Client: The target is a phage tail protein, with this sequence: MAVTFTNNWKNILDKLESVLEGEFKGALPVYKGSEIPKGVSQAIRLFPLGSIIKEHQDILSETREYSIGVEFVFKEINLTETALDHILRYVSRIQLLIRKNSTMTLADSTNAWNGRIETEEFSTDEESGANTTSWEFKCSHAYIVT

My starting design is an 88-residue minibinder: SRYESLMKRLRFLIKFLDEFGDEIEDKLSDDVTNEEDFEEVAEEFKEILLEEVEKSGEGFSDKEIEDVLDDLVKVLRHLWEMIKEERQ

The two are predicted to dock like this:
């Protein structure tokens, strides 16, 4: 019997990207990496944070919990009431969208479940004008040794 | 300053939405079918927000309280619109 390994990270990140792009289309491009291009005024960044084993279901399977960083970046040097409204509108919609997609069907037809937002942080950089809201997204997925 | 007031309101609401997001989604999805329902749910969350402001000890002025309550209602309305669009 051959042991195979599934790239759950890619499948989960790709699906989360698809969910976000499906809602926001071109308004919020999604980058899986460290930097947003200079000409982009707002975007989402996705990046893996880690995974842990939550539960062994039997000798051939386990449940893993995956943690993914989600950042909403809005570049605006001069925060105004309009900028505040804009940030809150996008932040609240991202949170709701993620909560409504707590179960995600991945490209290999398996499911990631119990998707949720934990830890939240907001920061701003006056020099670049970057206003960043960051979340830790967590979900569960089965890992089966075959 | 104005910048400091905007940042205080923004940071507070982002944290509020994170802490109460599940309750907000549940109430807007289950209990709101019309504008009167929305107004009742909005009043409930405004009361919760005021309790959280008091607990925080951040010292919101009367103006800042008025503003953050208005911000909250705007956010709740955006979320309700999103929920309604999903049902189409």
């Amino acid at each position: 019997m051959a042991v195979t390994f599934t790239n759950n990270w890619k499948n989960i990140l790709d699906k989360l990207e698809s969910v976000l792009e499906g809602e926001f289309k071109g308004a919020l491009p999604v980058y899986k990496g460290s930097e947003i291009p200079k000409g982009v005024s707002q975007a989402i960044r996705l990046f893996p944070l880690g995974s842990i084993i939550k539960e062994h279901q039997d000798i051939l399977s386990e449940t893993r919990e995956y943690s993914i960083g989600v950042e909403f970046v809005f570049k605006e040097i001069n925060l105004t009431e309009t900028a505040l409204d804009h940030i809150l509108r996008y932040v609240s919609r991202i949170q709701l969208l993620i909560r409504k997609n707590s179960t995600m069907t991945l490209a290999d037809s398996t499911n990631a479940w119990n998707g949720r937002i934990e830890t939240e942080e907001f920061s701003t950089d006056e020099e670049s004008g970057a206003n960043t809201t960051s979340w830790e997204f967590k979900c569960s997925h089965a890992y089966i040794v075959t | 300053s104005r910048y400091e007031s905007l940042m205080k309101r923004l940071r507070f609401l982002i944290k509020f939405l994170d802490e109460f997001g599940d309750e907000i989604e549940d109430k807007l999805s289950d209990d709101v079918t019309n504008e009167e329902d929305f107004e009742e749910v909005a009043e409930e969350f405004k009361e919760i927000l005021l309790e959280e402001v008091e607990k925080s000890g951040e010292g919101f002025s009367d103006k800042e309280i008025e503003d953050v309550l208005d911000d909250l209602v705007k956010v709740l309305r955006h979320l309700w619109e999103m929920i309604k669009e999903e049902r189409q």

What does the site look like?

Consultant: The binder's first and third helices lie against a target helix and neighbouring strands and loops. The target offers a hydrophobic surface, including Leu84, Ile87, Leu88, Val91, Leu96 and Phe122, bordered by charged residues such as Glu81, Asp85, Arg89, Arg93, Lys100 and Glu120. All structures and outcomes here are computed, with no experiment behind them.

Client: What does Ile14Lys do in the binder's first helix?

Consultant: It ranks worse than the starting design, which remains the parent. Ile14 rests against the target's Val91, Glu120, Phe122 and Thr133. Lysine reaches Trp135 and hydrogen-bonds to Thr133 and the Ser134 backbone, but gives up Glu120 and Phe122. The new bonds probably cannot repay placing a charge in largely apolar surroundings.

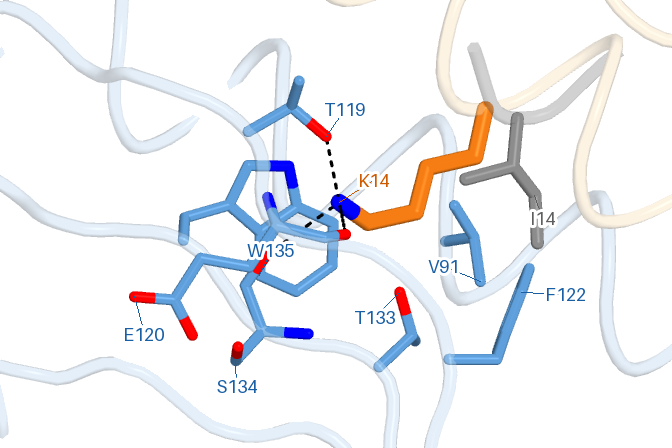
Ile14Lys, with the old side chain gray, the new one orange, and target residues including Val91, Phe122 and Thr133 blue. In every panel, a dashed line is a polar contact in that particular model; some don't hold up in repeat predictions, and the text doesn't count them.

Client: And Ile14Phe?

Consultant: That design scores far below the parent and is dropped. It yields no reliable binding arrangement, so contacts cannot explain the result.

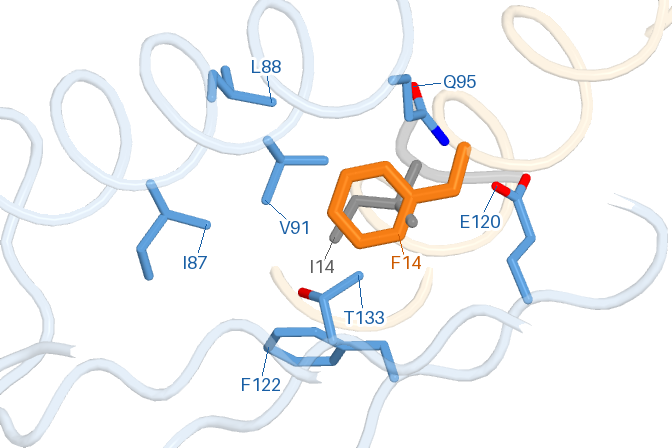
Ile14Phe among target residues Ile87, Leu88, Val91 and Phe122.

Client: What about Glu25Asp, further along that helix?

Consultant: The predicted effect is positive, and this becomes the parent. Aspartate keeps the negative charge on a side chain one carbon shorter. Like glutamate, it touches the target's Leu96 and forms a salt bridge with Lys100, so the contacts offer no clear reason for the gain.

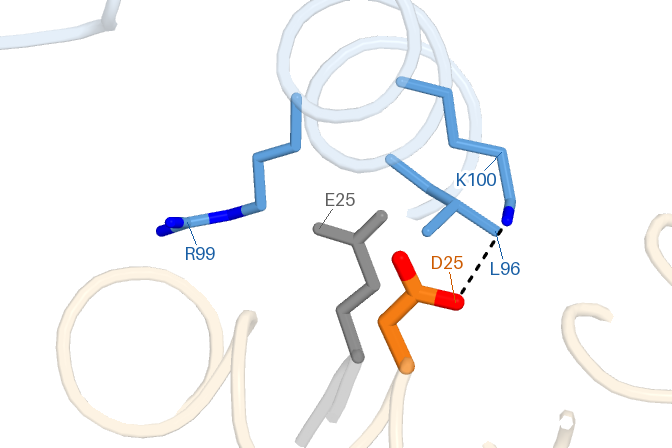
Glu25Asp beside target residues Leu96, Arg99 and Lys100.

Client: How does Ile14Gln fare on that parent?

Consultant: The modelled interaction gets much weaker, so isoleucine stays. Glutamine still meets the target's Glu120 and Phe122 and hydrogen-bonds to Thr133, while binder Met7 loses contact with target Thr124. As with lysine, a hydrogen bond seems a poor exchange for a compact hydrophobic side chain.

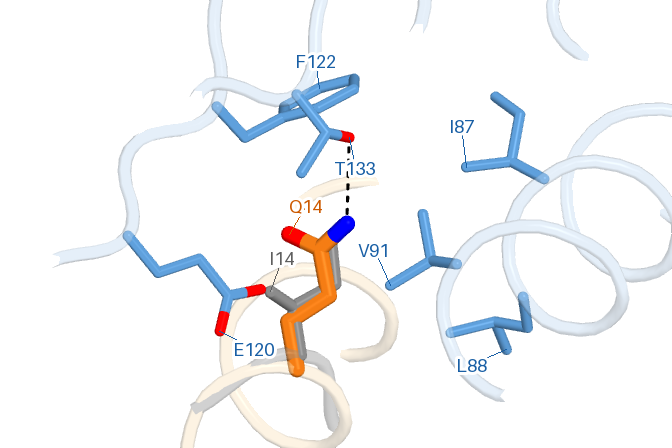
Ile14Gln with target residues Glu120, Phe122 and Thr133.

Client: What happens with Lys74Arg in the third helix?

Consultant: It ranks about level with the parent and is not kept. In this parent, lysine only grazes the target's Asp85, whereas arginine forms a salt bridge with it. Such a pair may be worth little where water competes for both charges.

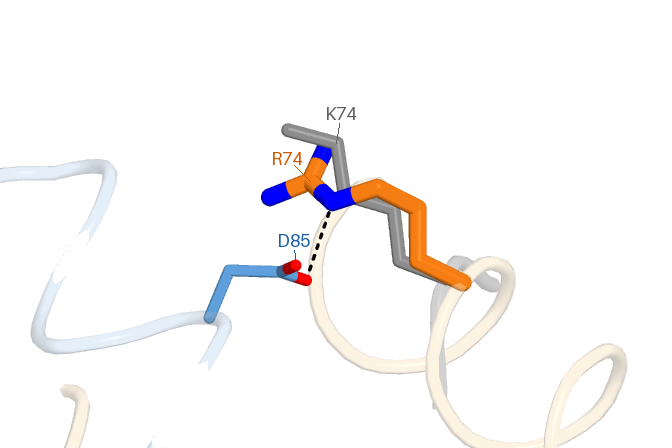
Lys74Arg opposite target Asp85.

Client: And Asp18Phe, in the first helix?

Consultant: This design scores above the parent and replaces it. Asp18 forms a salt bridge with the target's Arg99 but also sits near the negatively charged Glu120. Phenylalanine gives up that bridge, keeps a backbone hydrogen bond to Arg99, and lies along target strand residues Ile117, Glu118, Thr119 and Glu120. Binder Leu17 also gains a backbone hydrogen bond to target Gln95. The benefit plausibly comes from covering the strand while removing a repulsion.

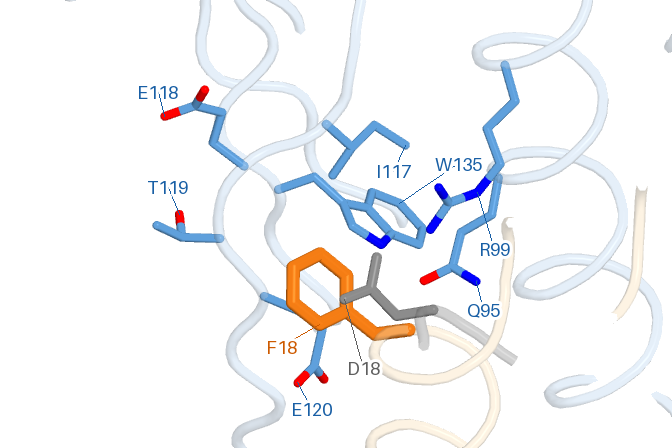
Asp18Phe with target Arg99 and residues Ile117 to Glu120.

Client: What does Leu79Tyr do in the binder's third helix?

Consultant: The predicted effect is strongly negative, and leucine is retained. It sits against the target's Ser92, Arg93 and Leu96. Tyrosine loses Arg93, and binder Ile83 comes away from target Leu96. The larger ring may disturb the close fit between these helices.

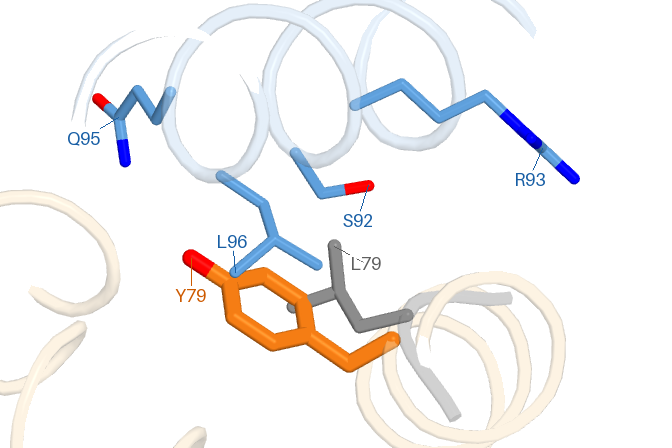
Binder Leu79Tyr against target residues Ser92, Arg93 and Leu96.

Client: How about Leu10Ile in the first helix?

Consultant: The ranking hardly moves, so the parent stands. Both isomers touch the target's Ile87 and Phe122, with isoleucine exchanging Leu88 for Leu84. This hydrophobic patch appears to accept either branching pattern.

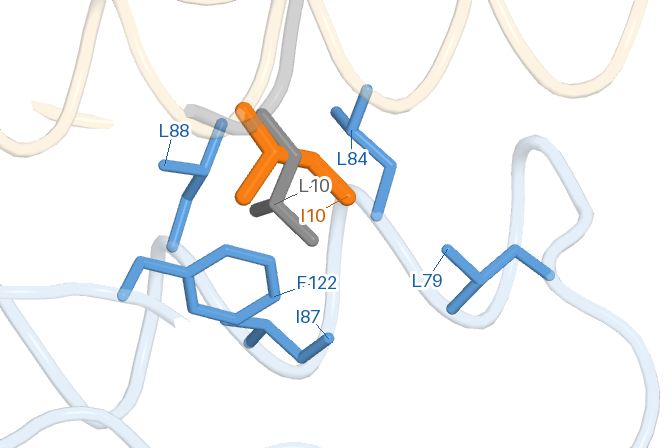
Leu10Ile among target residues Leu84, Ile87, Leu88 and Phe122.

Client: And Glu86Asp, near the binder's C-terminus?

Consultant: The predicted effect is neutral, and the mutation is set aside. Either acid makes only marginal contact with the target's Lys100, so there is probably little to gain or lose by shortening it.

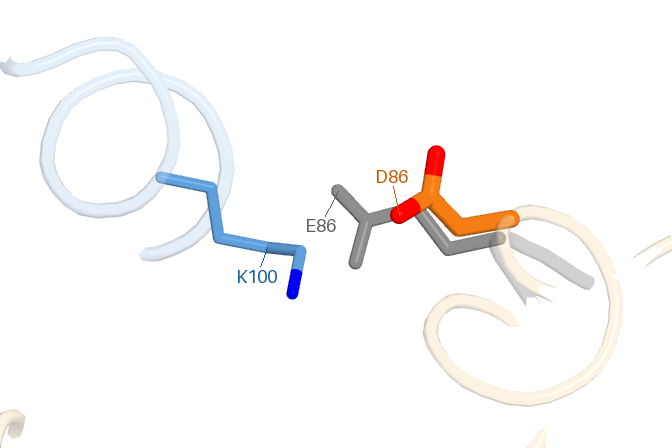
Glu86Asp near target Lys100.

Client: What does Ile14Phe give on the current parent?

Consultant: It ranks far worse, and Ile14 stays. Here the ring has a defined placement, keeping the target's Val91 and Phe122, adding Ile87 and Leu88, and losing Glu120. Extra hydrophobic neighbours do not guarantee a better fit. Taken with lysine and glutamine, this suggests that the position needs isoleucine's compact shape as well as its apolar character.

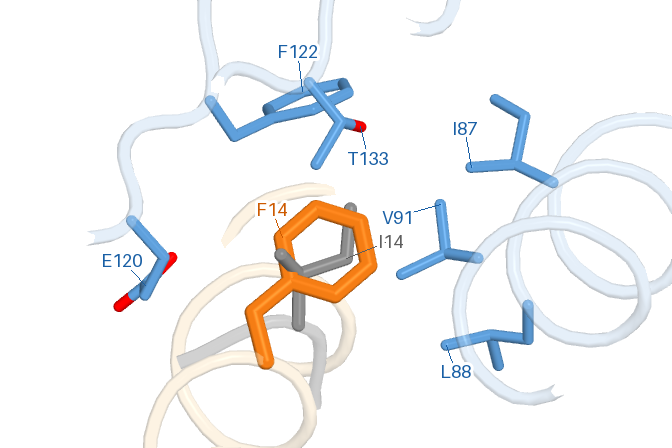
Ile14Phe with target residues Ile87, Leu88, Val91, Glu120 and Phe122.

Client: What about Arg9Tyr, early in the first helix?

Consultant: The modelled interaction gets weaker, so arginine remains. Both side chains touch the target's Leu84, but tyrosine cannot reproduce the salt bridge to Glu81. Binder Leu6 also loses target Thr80 and Glu81, which suggests that the charge pair helps seat this end of the helix.

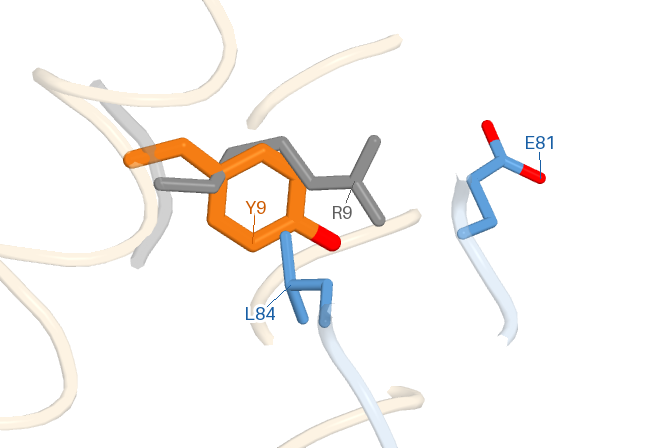
Arg9Tyr beside target residues Glu81 and Leu84.

Client: How does His78Asp do in the third helix?

Consultant: It ranks better and is carried forward. Histidine hydrogen-bonds to the target's Asp85 and leans on Arg89. Aspartate loses that hydrogen bond but stays against Arg89 and forms salt bridges with both Arg89 and Arg93. These arginines are one helical turn apart, and an acid that reaches both is a likely source of the gain.

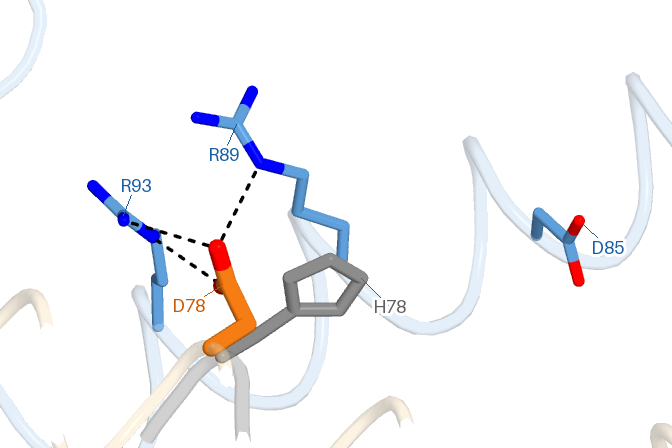
His78Asp with target residues Asp85, Arg89 and Arg93.

Client: And Met82Asp, one turn further along?

Consultant: That scores far below the new parent and is discarded. Methionine spreads across the target's Glu23, Arg93, Leu96 and Leu97. Aspartate retains only Arg93, forming a salt bridge there while binder Asp78 loses its own bridge to that residue. The design apparently sacrifices hydrophobic coverage only to have two acids compete for one arginine.

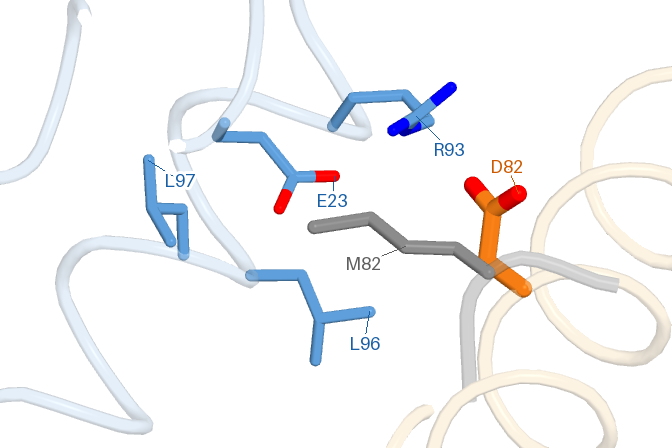
Met82Asp among target residues Glu23, Arg93, Leu96 and Leu97.

Client: What does Lys74Arg do with Asp78 in place?

Consultant: The modelled interaction is essentially unchanged, and lysine stays. In this parent it already forms a salt bridge with the target's Asp85, and arginine does the same. Either positive side chain seems to serve.

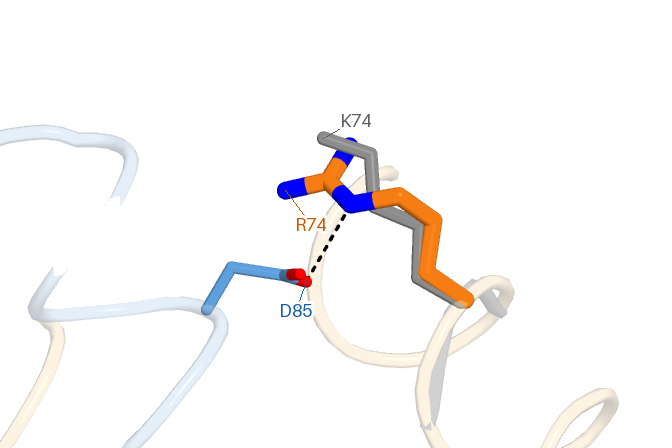
Lys74Arg alongside target Asp85.

Client: What about Leu6His in the first helix?

Consultant: It scores on a par with the parent and is not adopted. Leucine contacts the target's Leu79, Thr80, Glu81 and Leu84. Histidine keeps all but Thr80 and hydrogen-bonds to Glu81 and the backbone of target Leu79, while binder Leu10 loses target Leu84. The polar gains may simply offset the lost packing.

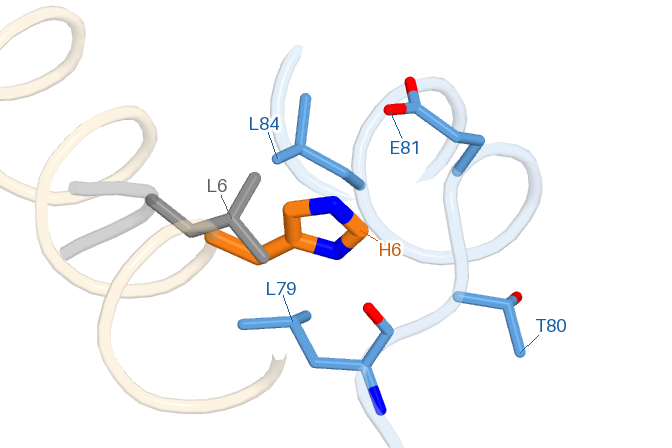
Leu6His with target residues Leu79, Thr80, Glu81 and Leu84.

Client: And Glu85Asp in the binder's third helix?

Consultant: It ranks about the same, leaving the parent in place. Neither acid holds a consistent contact with the target, which fits the lack of effect.

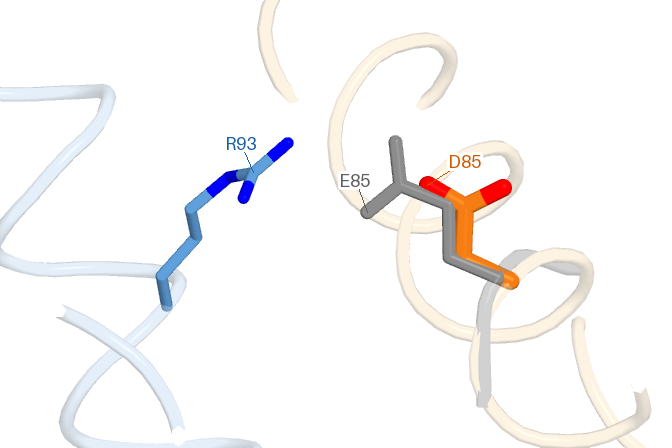
Binder Glu85Asp with target Arg93.

Client: Which design comes out best overall?

Consultant: Glu25Asp/Asp18Phe/His78Asp, which ranks far better than the start and has a confidently predicted interface. Its sequence is: SRYESLMKRLRFLIKFLFEFGDEIDDKLSDDVTNEEDFEEVAEEFKEILLEEVEKSGEGFSDKEIEDVLDDLVKVLRDLWEMIKEERQ

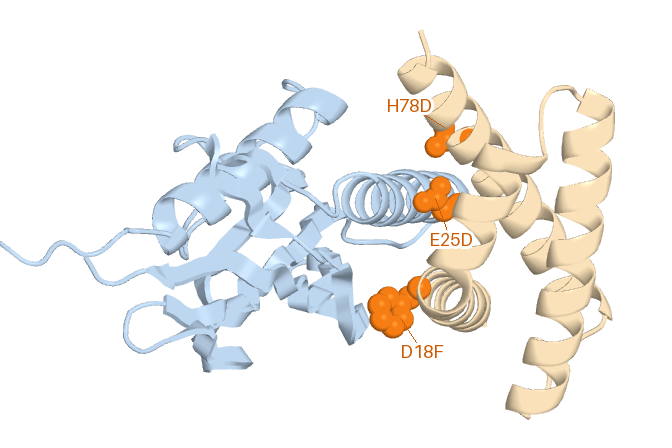
The whole final complex, with the target pale blue, the binder pale orange, and the Glu25Asp/Asp18Phe/His78Asp side chains as orange spheres.

Client: So what does this target want from a binder?

Consultant: The predictions favor closely fitted hydrophobic side chains with complementary charges around them. On the binder's first helix, that means leucine or isoleucine at position 10, isoleucine at 14 against the target's Val91 and Phe122, and phenylalanine at 18 over the target strand. On the third helix, binder Leu79 and Met82 cover the area around target Leu96.

Around that core, they favor binder Arg9 facing target Glu81, binder Asp25 facing target Lys100, and binder Asp78 pairing with target Arg89 and Arg93. The binder tolerates histidine at 6, either lysine or arginine at 74, and either acid at 85 and 86.

They argue against lysine, glutamine or phenylalanine at binder position 14, tyrosine at 9 or 79, and aspartate at 82. On this modelled surface, a new hydrogen bond or salt bridge does not make up for disturbing the central hydrophobic fit.